# Side-chain swaps in a minibinder for an FMN reductase-like protein

The target is an NADPH-dependent FMN reductase-like domain-containing protein from Actinomycetes: MRVVDLAELNLPFHDEPGQPVDGGPYAHEHTRRWSEATDAADAFVFVMPEYNRGYSAPLKNALDYLYREWHHKPAGFVSYGMSSAGMRAVEQLKPVLGALRMVPLAESVNIGLRQAVADDGTFMPSAPMRAAAQGMLDELRLIAELMSAARIEVRA

The starting binder has 89 residues: MRISELLERLFSAIASGYRRAVESGGGEGARLFNELIVRFRLEALSSEDSPLSPEERNEILIDLLEQLLASSSSPAERAFYEAQLAKRR

Co-folded model of the target and the binder:
């Protein structure tokens, strides 16, 4: 398990002269590093807030940099927000992942911040939240095994 | 790695990211929410038993394969999905 914080990744706005669908060669070192890291992964979990009922610009930008590196890989979600616990942002992201030929999981972890953050600012996962995350990770494993076989068979 | 270990690492990453967002925003509000892409290799996900029954796993895979087949225009993808469905039905 490797964690990428998008603030630390700090990709510029998409700056590749080529189209992502062509799969490279990439002009920029930051793109080549992102491509290598993404291509090496078999599954993802997106941890994301909801802004204006949608997902963030940094997340869309990171997705838009690449194309084939995402193909045939499952994606789970941990969303957070106040009123919807970020569920609307997750639903808007799924068509984007479909265009990238990813497999978005049906199960997600939706965090209501009023309930999950103590008065001192500590993040406190509840028992139902832990159960949802367990179910998500178990489904992620199952689907990652199938989709790994698909990448081998379809590309061969 | 066991699912329980992955679960604890996932929540630790979320908690750490949330703390960094609060600290970097000059207090609450500026960056309450961190955005993470958590990446897994298959070997890290496949190191122990699943709590799902064989029947539950099969149902999940059938539903997924039917959705993938309905949305795929690739002959190679469709052939793979059809073969996988045939094994499970």
């Amino acid at each position: 398990m490797r964690v990428v914080d998008l603030a630390e990744l700090n990709l510029p706005f998409h700056d590749e002269p080529g189209q992502p669908v062509d799969g490279g060669p990439y002009a920029h070192e930051h793109t080549r590093r992102w491509s290598e890291a993404t291509d090496a992964a078999d599954a993802f979990v997106f941890v994301m807030p909801e802004y204006n009922r949608g997902y963030s610009a940094p997340l869309k930008n990171a997705l838009d940099y690449l194309y084939r590196e995402w193909h045939h890989k499952p994606a789970g979600f941990v969303s957070y927000g106040m009123s919807s616990a970020g569920m609307r942002a997750v639903e808007q992201l799924k068509p984007v992942l479909g265009a990238l030929r990813m497999v978005p999981l049906a199960e997600s972890v939706n965090i209501g911040l009023r309930q999950a953050v103590a008065d001192d600012g500590t993040f406190m996962p509840s028992a139902p939240m832990r159960a949802a995350a367990q179910g998500m990770l178990d489904e992620l494993r199952l689907i990652a095994e199938l989709m790994s076989a698909a990448r081998i068979e379809v590309r061969a | 790695m066991r699912i329980s270990e992955l679960l604890e690492r996932l929540f630790s990453a979320i908690a750490s990211g949330y703390r960094r967002a609060v600290e970097s925003g000059g207090g609450e509000g500026a960056r309450l929410f961190n955005e993470l892409i958590v990446r897994f290799r298959l070997e890290a996900l496949s190191s122990e038993d699943s709590p799902l029954s064989p029947e539950e796993r099969n149902e999940i895979l059938i539903d997924l394969l039917e959705q993938l087949l309905a949305s795929s225009s690739s002959p190679a993808e469709r052939a793979f999905y059809e073969a996988q469905l045939a094994k499970r039905r």

The binder's strand, residues 36–40, pairs with target strands around V4 and V45. Its first helix lies against target F123 and R130–L137, while its second and third meet target L142–V154. All structures and outcomes here come from computer prediction, without experimental checks.

Each design is compared with the best so far, called the working design. Swaps always refer to binder residues.

## L6->F, I60->L and L64->I

Is this trio positive, negative or null for predicted affinity? Negative, most likely. F6 presses closer to target M1 and L137, L60 adds target L146, and I64 trades target I143 for M147. Binder L10 and I14 lose hydrophobic contacts, which may outweigh the gains.

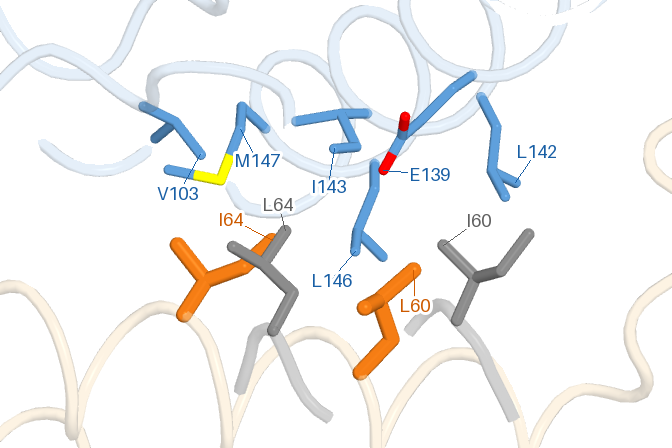
L64->I and I60->L near target V103, L142, I143 and M147, with old side chains gray, new ones orange and target residues blue. Here and below, any dashes link polar atoms that lie close in one sampled model; a bond that most other predictions lack is treated as absent in the text.

## F33->M, R57->F and E77->Y

What do these swaps do to predicted binding? Nothing notable. M33 loses target P49, and F57 adds target R141. Y77 gives up a hydrogen bond to target H72 and a salt bridge to R101, but rests against H72 and A150. Gains and losses may cancel.

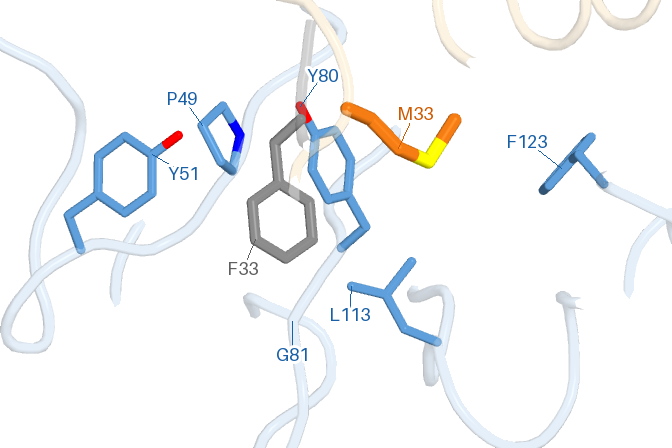
F33->M near target P49, Y80 and L113.

## L6->Y and R57->L

Would this pair help binding, hinder it, or neither? It is predicted to be a large hindrance. L57 keeps the contact with target L142, while Y6 meets only target M1. As with F6, binder L10 loses target L137, suggesting that a ring at position 6 disturbs nearby packing.

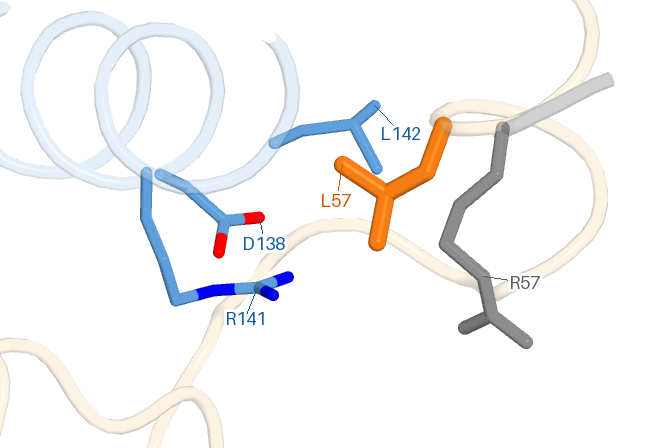
R57->L near target D138, R141 and L142.

## Y18->Q and E35->D

How do these swaps rate for predicted affinity? Positive, and both enter the working design. In the first helix, Q18 exchanges contact with target V117 for a hydrogen bond to the G121 backbone. The shorter D35 preserves its loop's bonds to target L6 and S56. The new bond may explain the gain, though neither swap is tested alone.

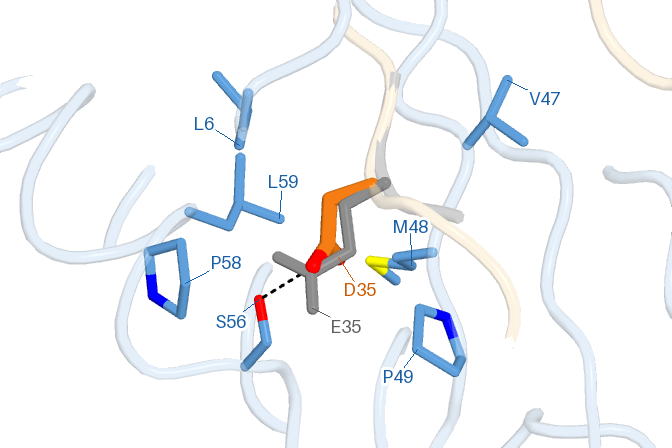
E35->D near target L6, P49 and S56.

## R39->M and P51->V

What happens to predicted binding here? It strengthens, and both swaps are kept. On the strand, M39 removes a positive charge beside target R2 and adds W34 and T38, losing a hydrogen bond to A37. Replacing the loop proline frees a backbone NH, and binder V51 and L52 now hydrogen-bond to target D138. Either swap could contribute.

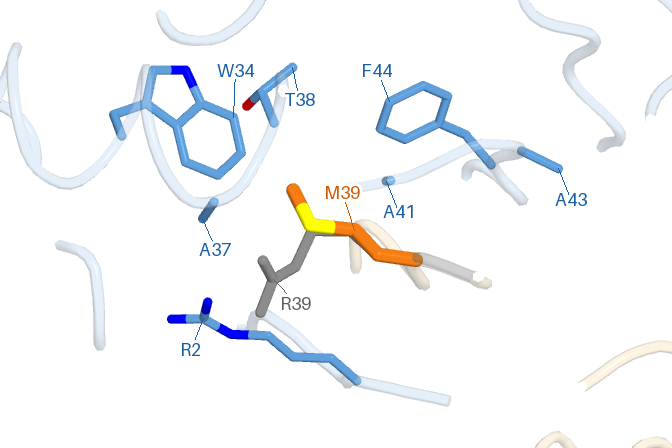
R39->M near target R2, W34, T38 and F44.

## L42->I and A44->L

Are these loop swaps a help or a hindrance? Neither, the prediction says. I42 retains leucine's contacts with target D42, A144 and E145. L44 reaches target M1 more fully than alanine, to no evident benefit.

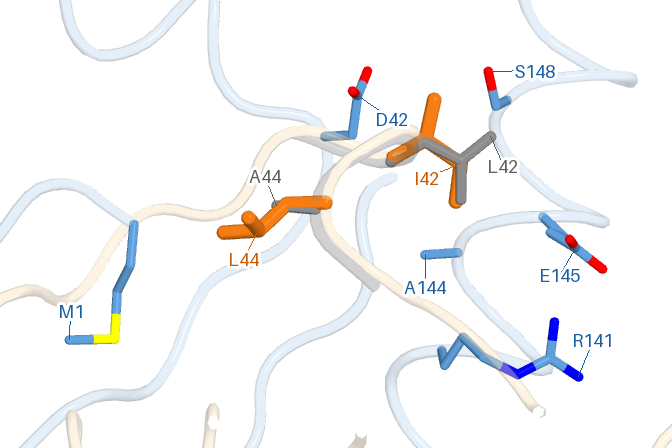
L42->I and A44->L near target M1, D42, A144 and E145.

## L7->Y and R41->G

Is the expected effect on affinity positive, negative or null? Null, most likely. Y7 covers the same target R130, A133 and Q134 as leucine. Loop residue R41 only grazes the target, so removing its side chain probably costs little.

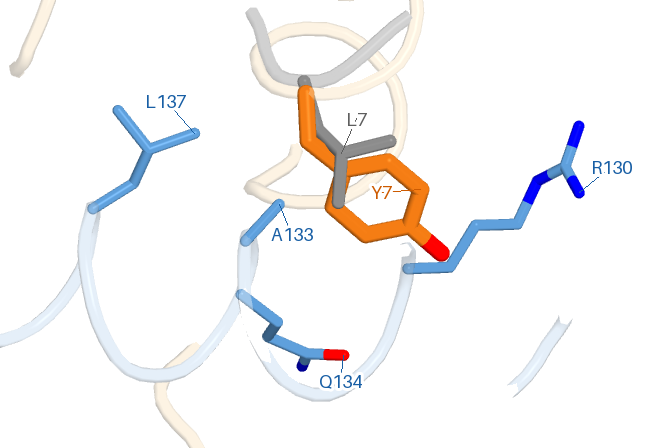
L7->Y near target R130, A133 and Q134.

## L7->N and F80->L

What does this pair do to predicted binding? It weakens it. N7 forms hydrogen bonds with target R130 and Q134. In the third helix, F80 spans target L146, A149, A150 and E153, whereas L80 reaches only A150. The lost coverage may be responsible, as may a polar residue at position 7.

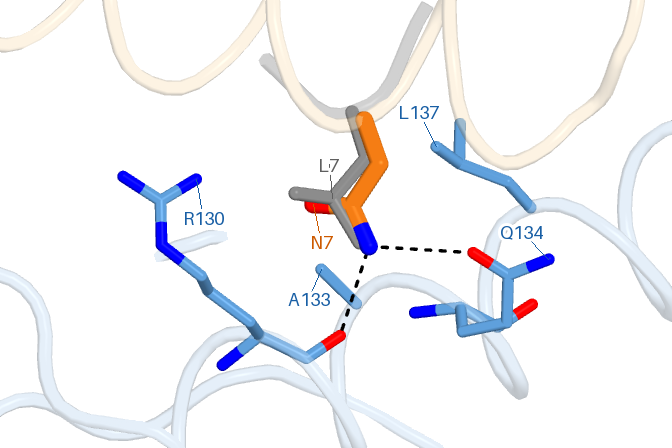
L7->N near target R130, Q134 and L137.

## F33->M, L45->F and A76->K

What is the verdict on these three? A predicted help, and all join the working design. M33 withdraws from target Y80 and L113, while binder L32 gains target Y80 and F123. The larger F45 adds target L140 to R141. K76 hydrogen-bonds to the backbone of target A156, where alanine only brushes V154. The credit cannot be divided.

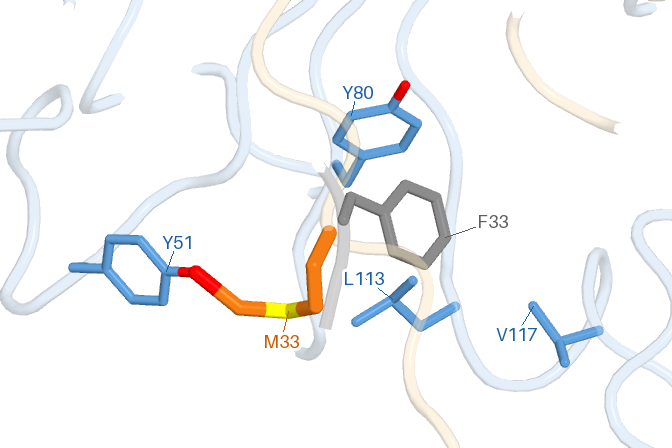
F33->M near target Y51, Y80 and L113.

## L7->V, R31->S and D35->P

How does this trio rate for predicted affinity? Null, most likely. V7 keeps leucine's partners, and S31 drops only faint contacts. P35 loses the hydrogen bond to target S56 but preserves the backbone bond to L6, suggesting the S56 bond is dispensable.

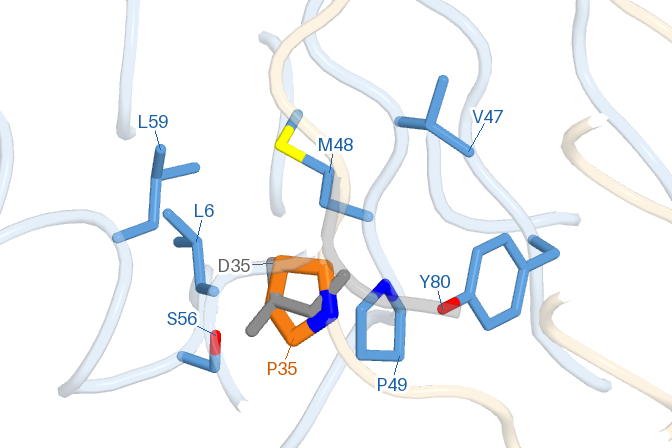
D35->P near target L6, P49 and S56.

## L7->V and N34->S

What happens to predicted binding with these swaps? It holds steady. V7 again meets target R130, A133 and Q134. S34 gains a backbone hydrogen bond to target Y80, perhaps offset by binder L32 leaving target Y80 and F123.

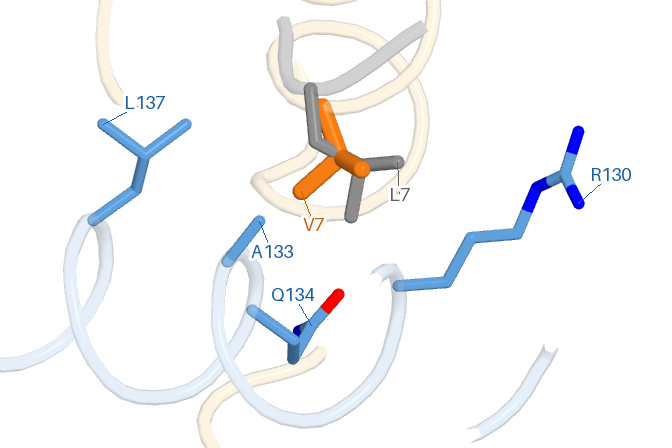
L7->V near target R130, A133 and Q134.

## E8->Q and F45->L

Would these swaps help, hinder or do neither? They are predicted to hinder. Neutral Q8 loses the first helix's salt bridge to target R130. L45 gives up target L140, despite gaining a backbone bond to R141. Either loss could matter.

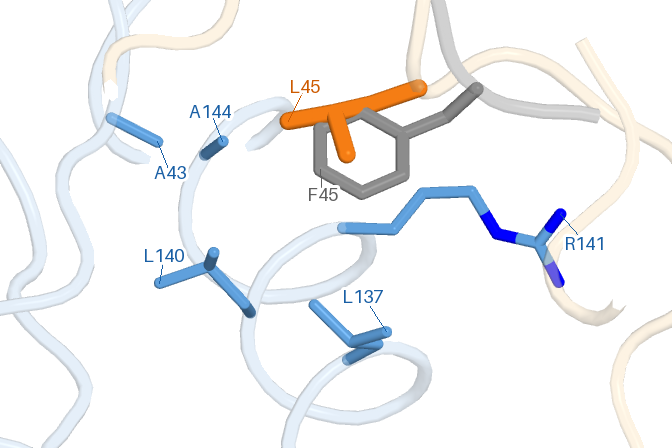
F45->L near target L140 and R141.

## R31->S and R57->E

Is this pair positive, negative or null for predicted affinity? Null, most likely. S31 again sheds only marginal contacts. In the second helix, E57 keeps target L142 and adds a salt bridge to R141, but that complementary charge brings no net gain.

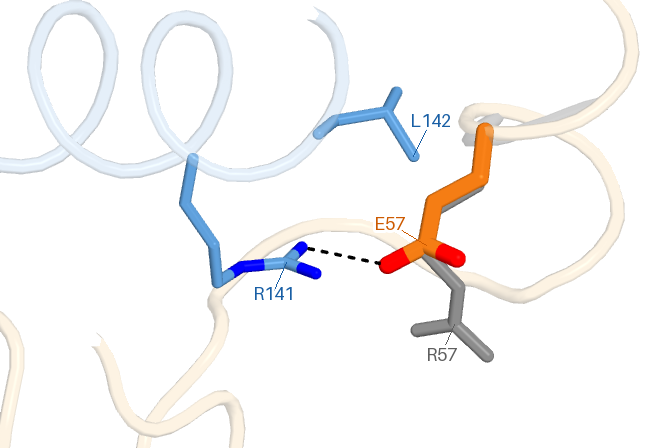
R57->E near target R141 and L142.

## L42->Q and Y81->R

What do these swaps do to predicted binding? They weaken it. Q42 keeps target D42 and A144 but loses E145. R81 gives up tyrosine's light contacts with target M147 and A150. Both positions become more polar, which may suit these patches poorly.

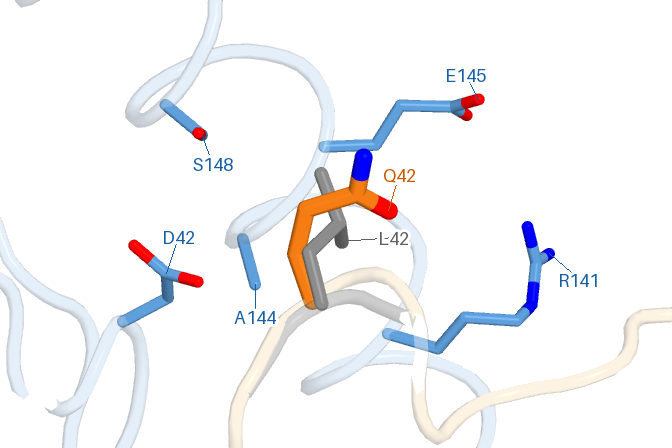
L42->Q near target D42, A144 and E145.

## I37->K and E77->R

Is this pair a help, a hindrance or neither? A large hindrance, by prediction. Strand residue I37 sits among target L6, W34, F46 and L59. K37 loses L6 and L59 and puts a charge among aromatic rings, probably a steep cost despite a hydrogen bond to target T38. R77 retains target H72 and V154, though its charge reversal could also contribute.

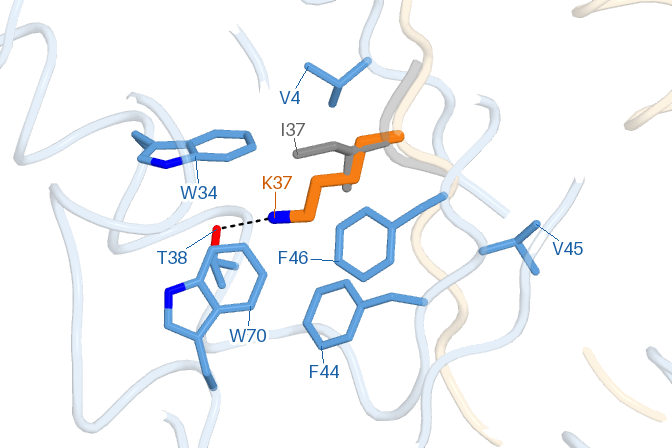
I37->K near target W34, T38, F46 and W70.

## I3->F and R9->I

How do these first-helix swaps rate for predicted affinity? Negative, most likely. F3 trades target Q134 for R141, while I9 meets target M1 as arginine does. Binder L7 also loses target Q134, but the contacts offer no clear explanation.

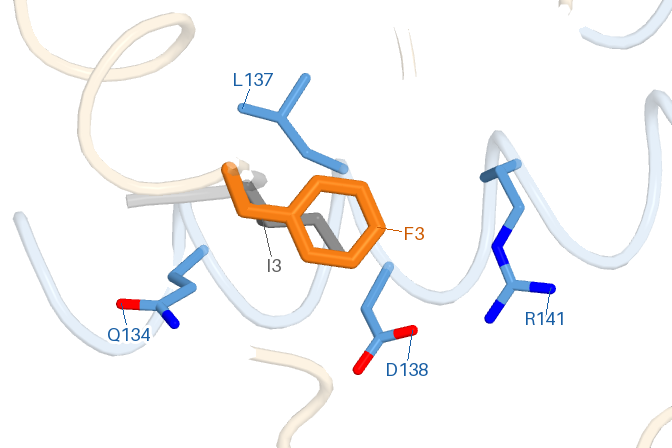
I3->F near target Q134, L137 and R141.

## V38->I and L61->D

What happens to predicted binding here? It weakens. On the strand, I38 adds contacts with target V3, V45 and V47. In the second helix, D61 loses target L142 and places a charge against L146, which plausibly outweighs the extra packing.

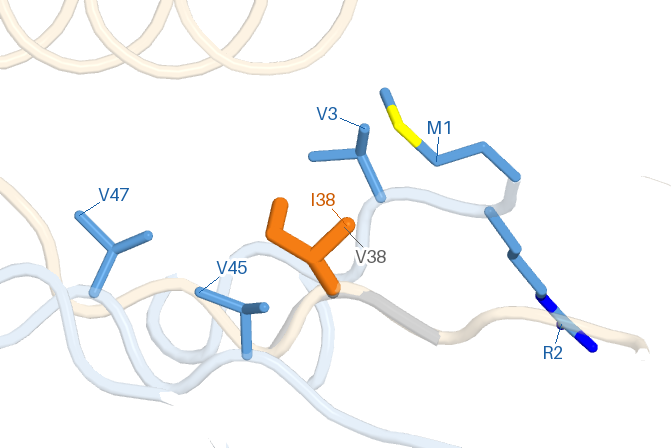
V38->I near target V3, V45 and V47.

## D35->P and R41->P

Would these loop prolines help or hinder? Neither, in the prediction. P35 again keeps the backbone bond to target L6 and loses S56, this time adding M48. P41, like arginine, only skims the target.

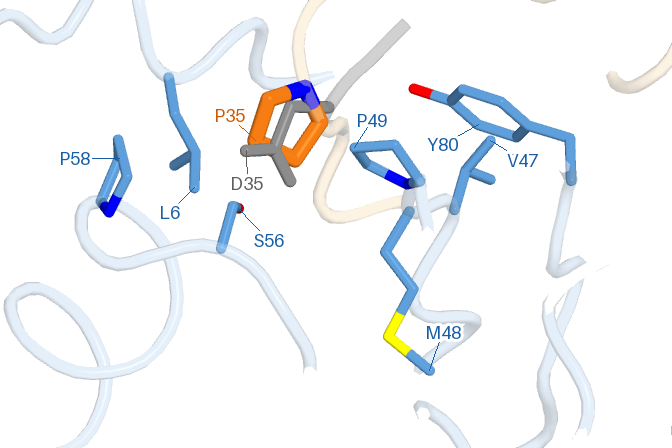
D35->P near target L6, M48 and S56.

## What this target wants

The best design carries Y18->Q, F33->M, E35->D, R39->M, L45->F, P51->V and A76->K, and is predicted to bind far better than the start: MRISELLERLFSAIASGQRRAVESGGGEGARLMNDLIVMFRLEAFSSEDSVLSPEERNEILIDLLEQLLASSSSPKERAFYEAQLAKRR

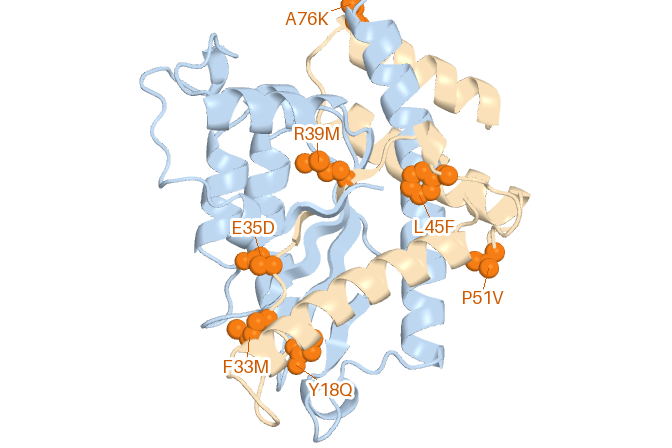
The final complex, with target pale blue, binder pale orange and changed side chains as orange spheres.

The predictions favor a binder strand paired with the target's backbone, with hydrophobic side chains at 36–40, notably I37 in the cluster around target W34 and F46. Binder F11 and I14 cover target F123, while L61 and F80 cover the helix bearing target L146. In the loop, they favor a branched hydrophobe at 42, an aromatic at 45 and a free backbone NH at 51. Favored polar contacts join binder E8 to target R130, Q18 to G121 and K76 to A156.

Binder position 7 tolerates leucine, valine or tyrosine, and 31, 35 and 41 also accept substitutes. The predictions argue against rings at 3 or 6, charges at 37 or 61, glutamine at 8 or 42, and a smaller side chain at 80. Because the swaps come in groups, each single-position preference remains an inference.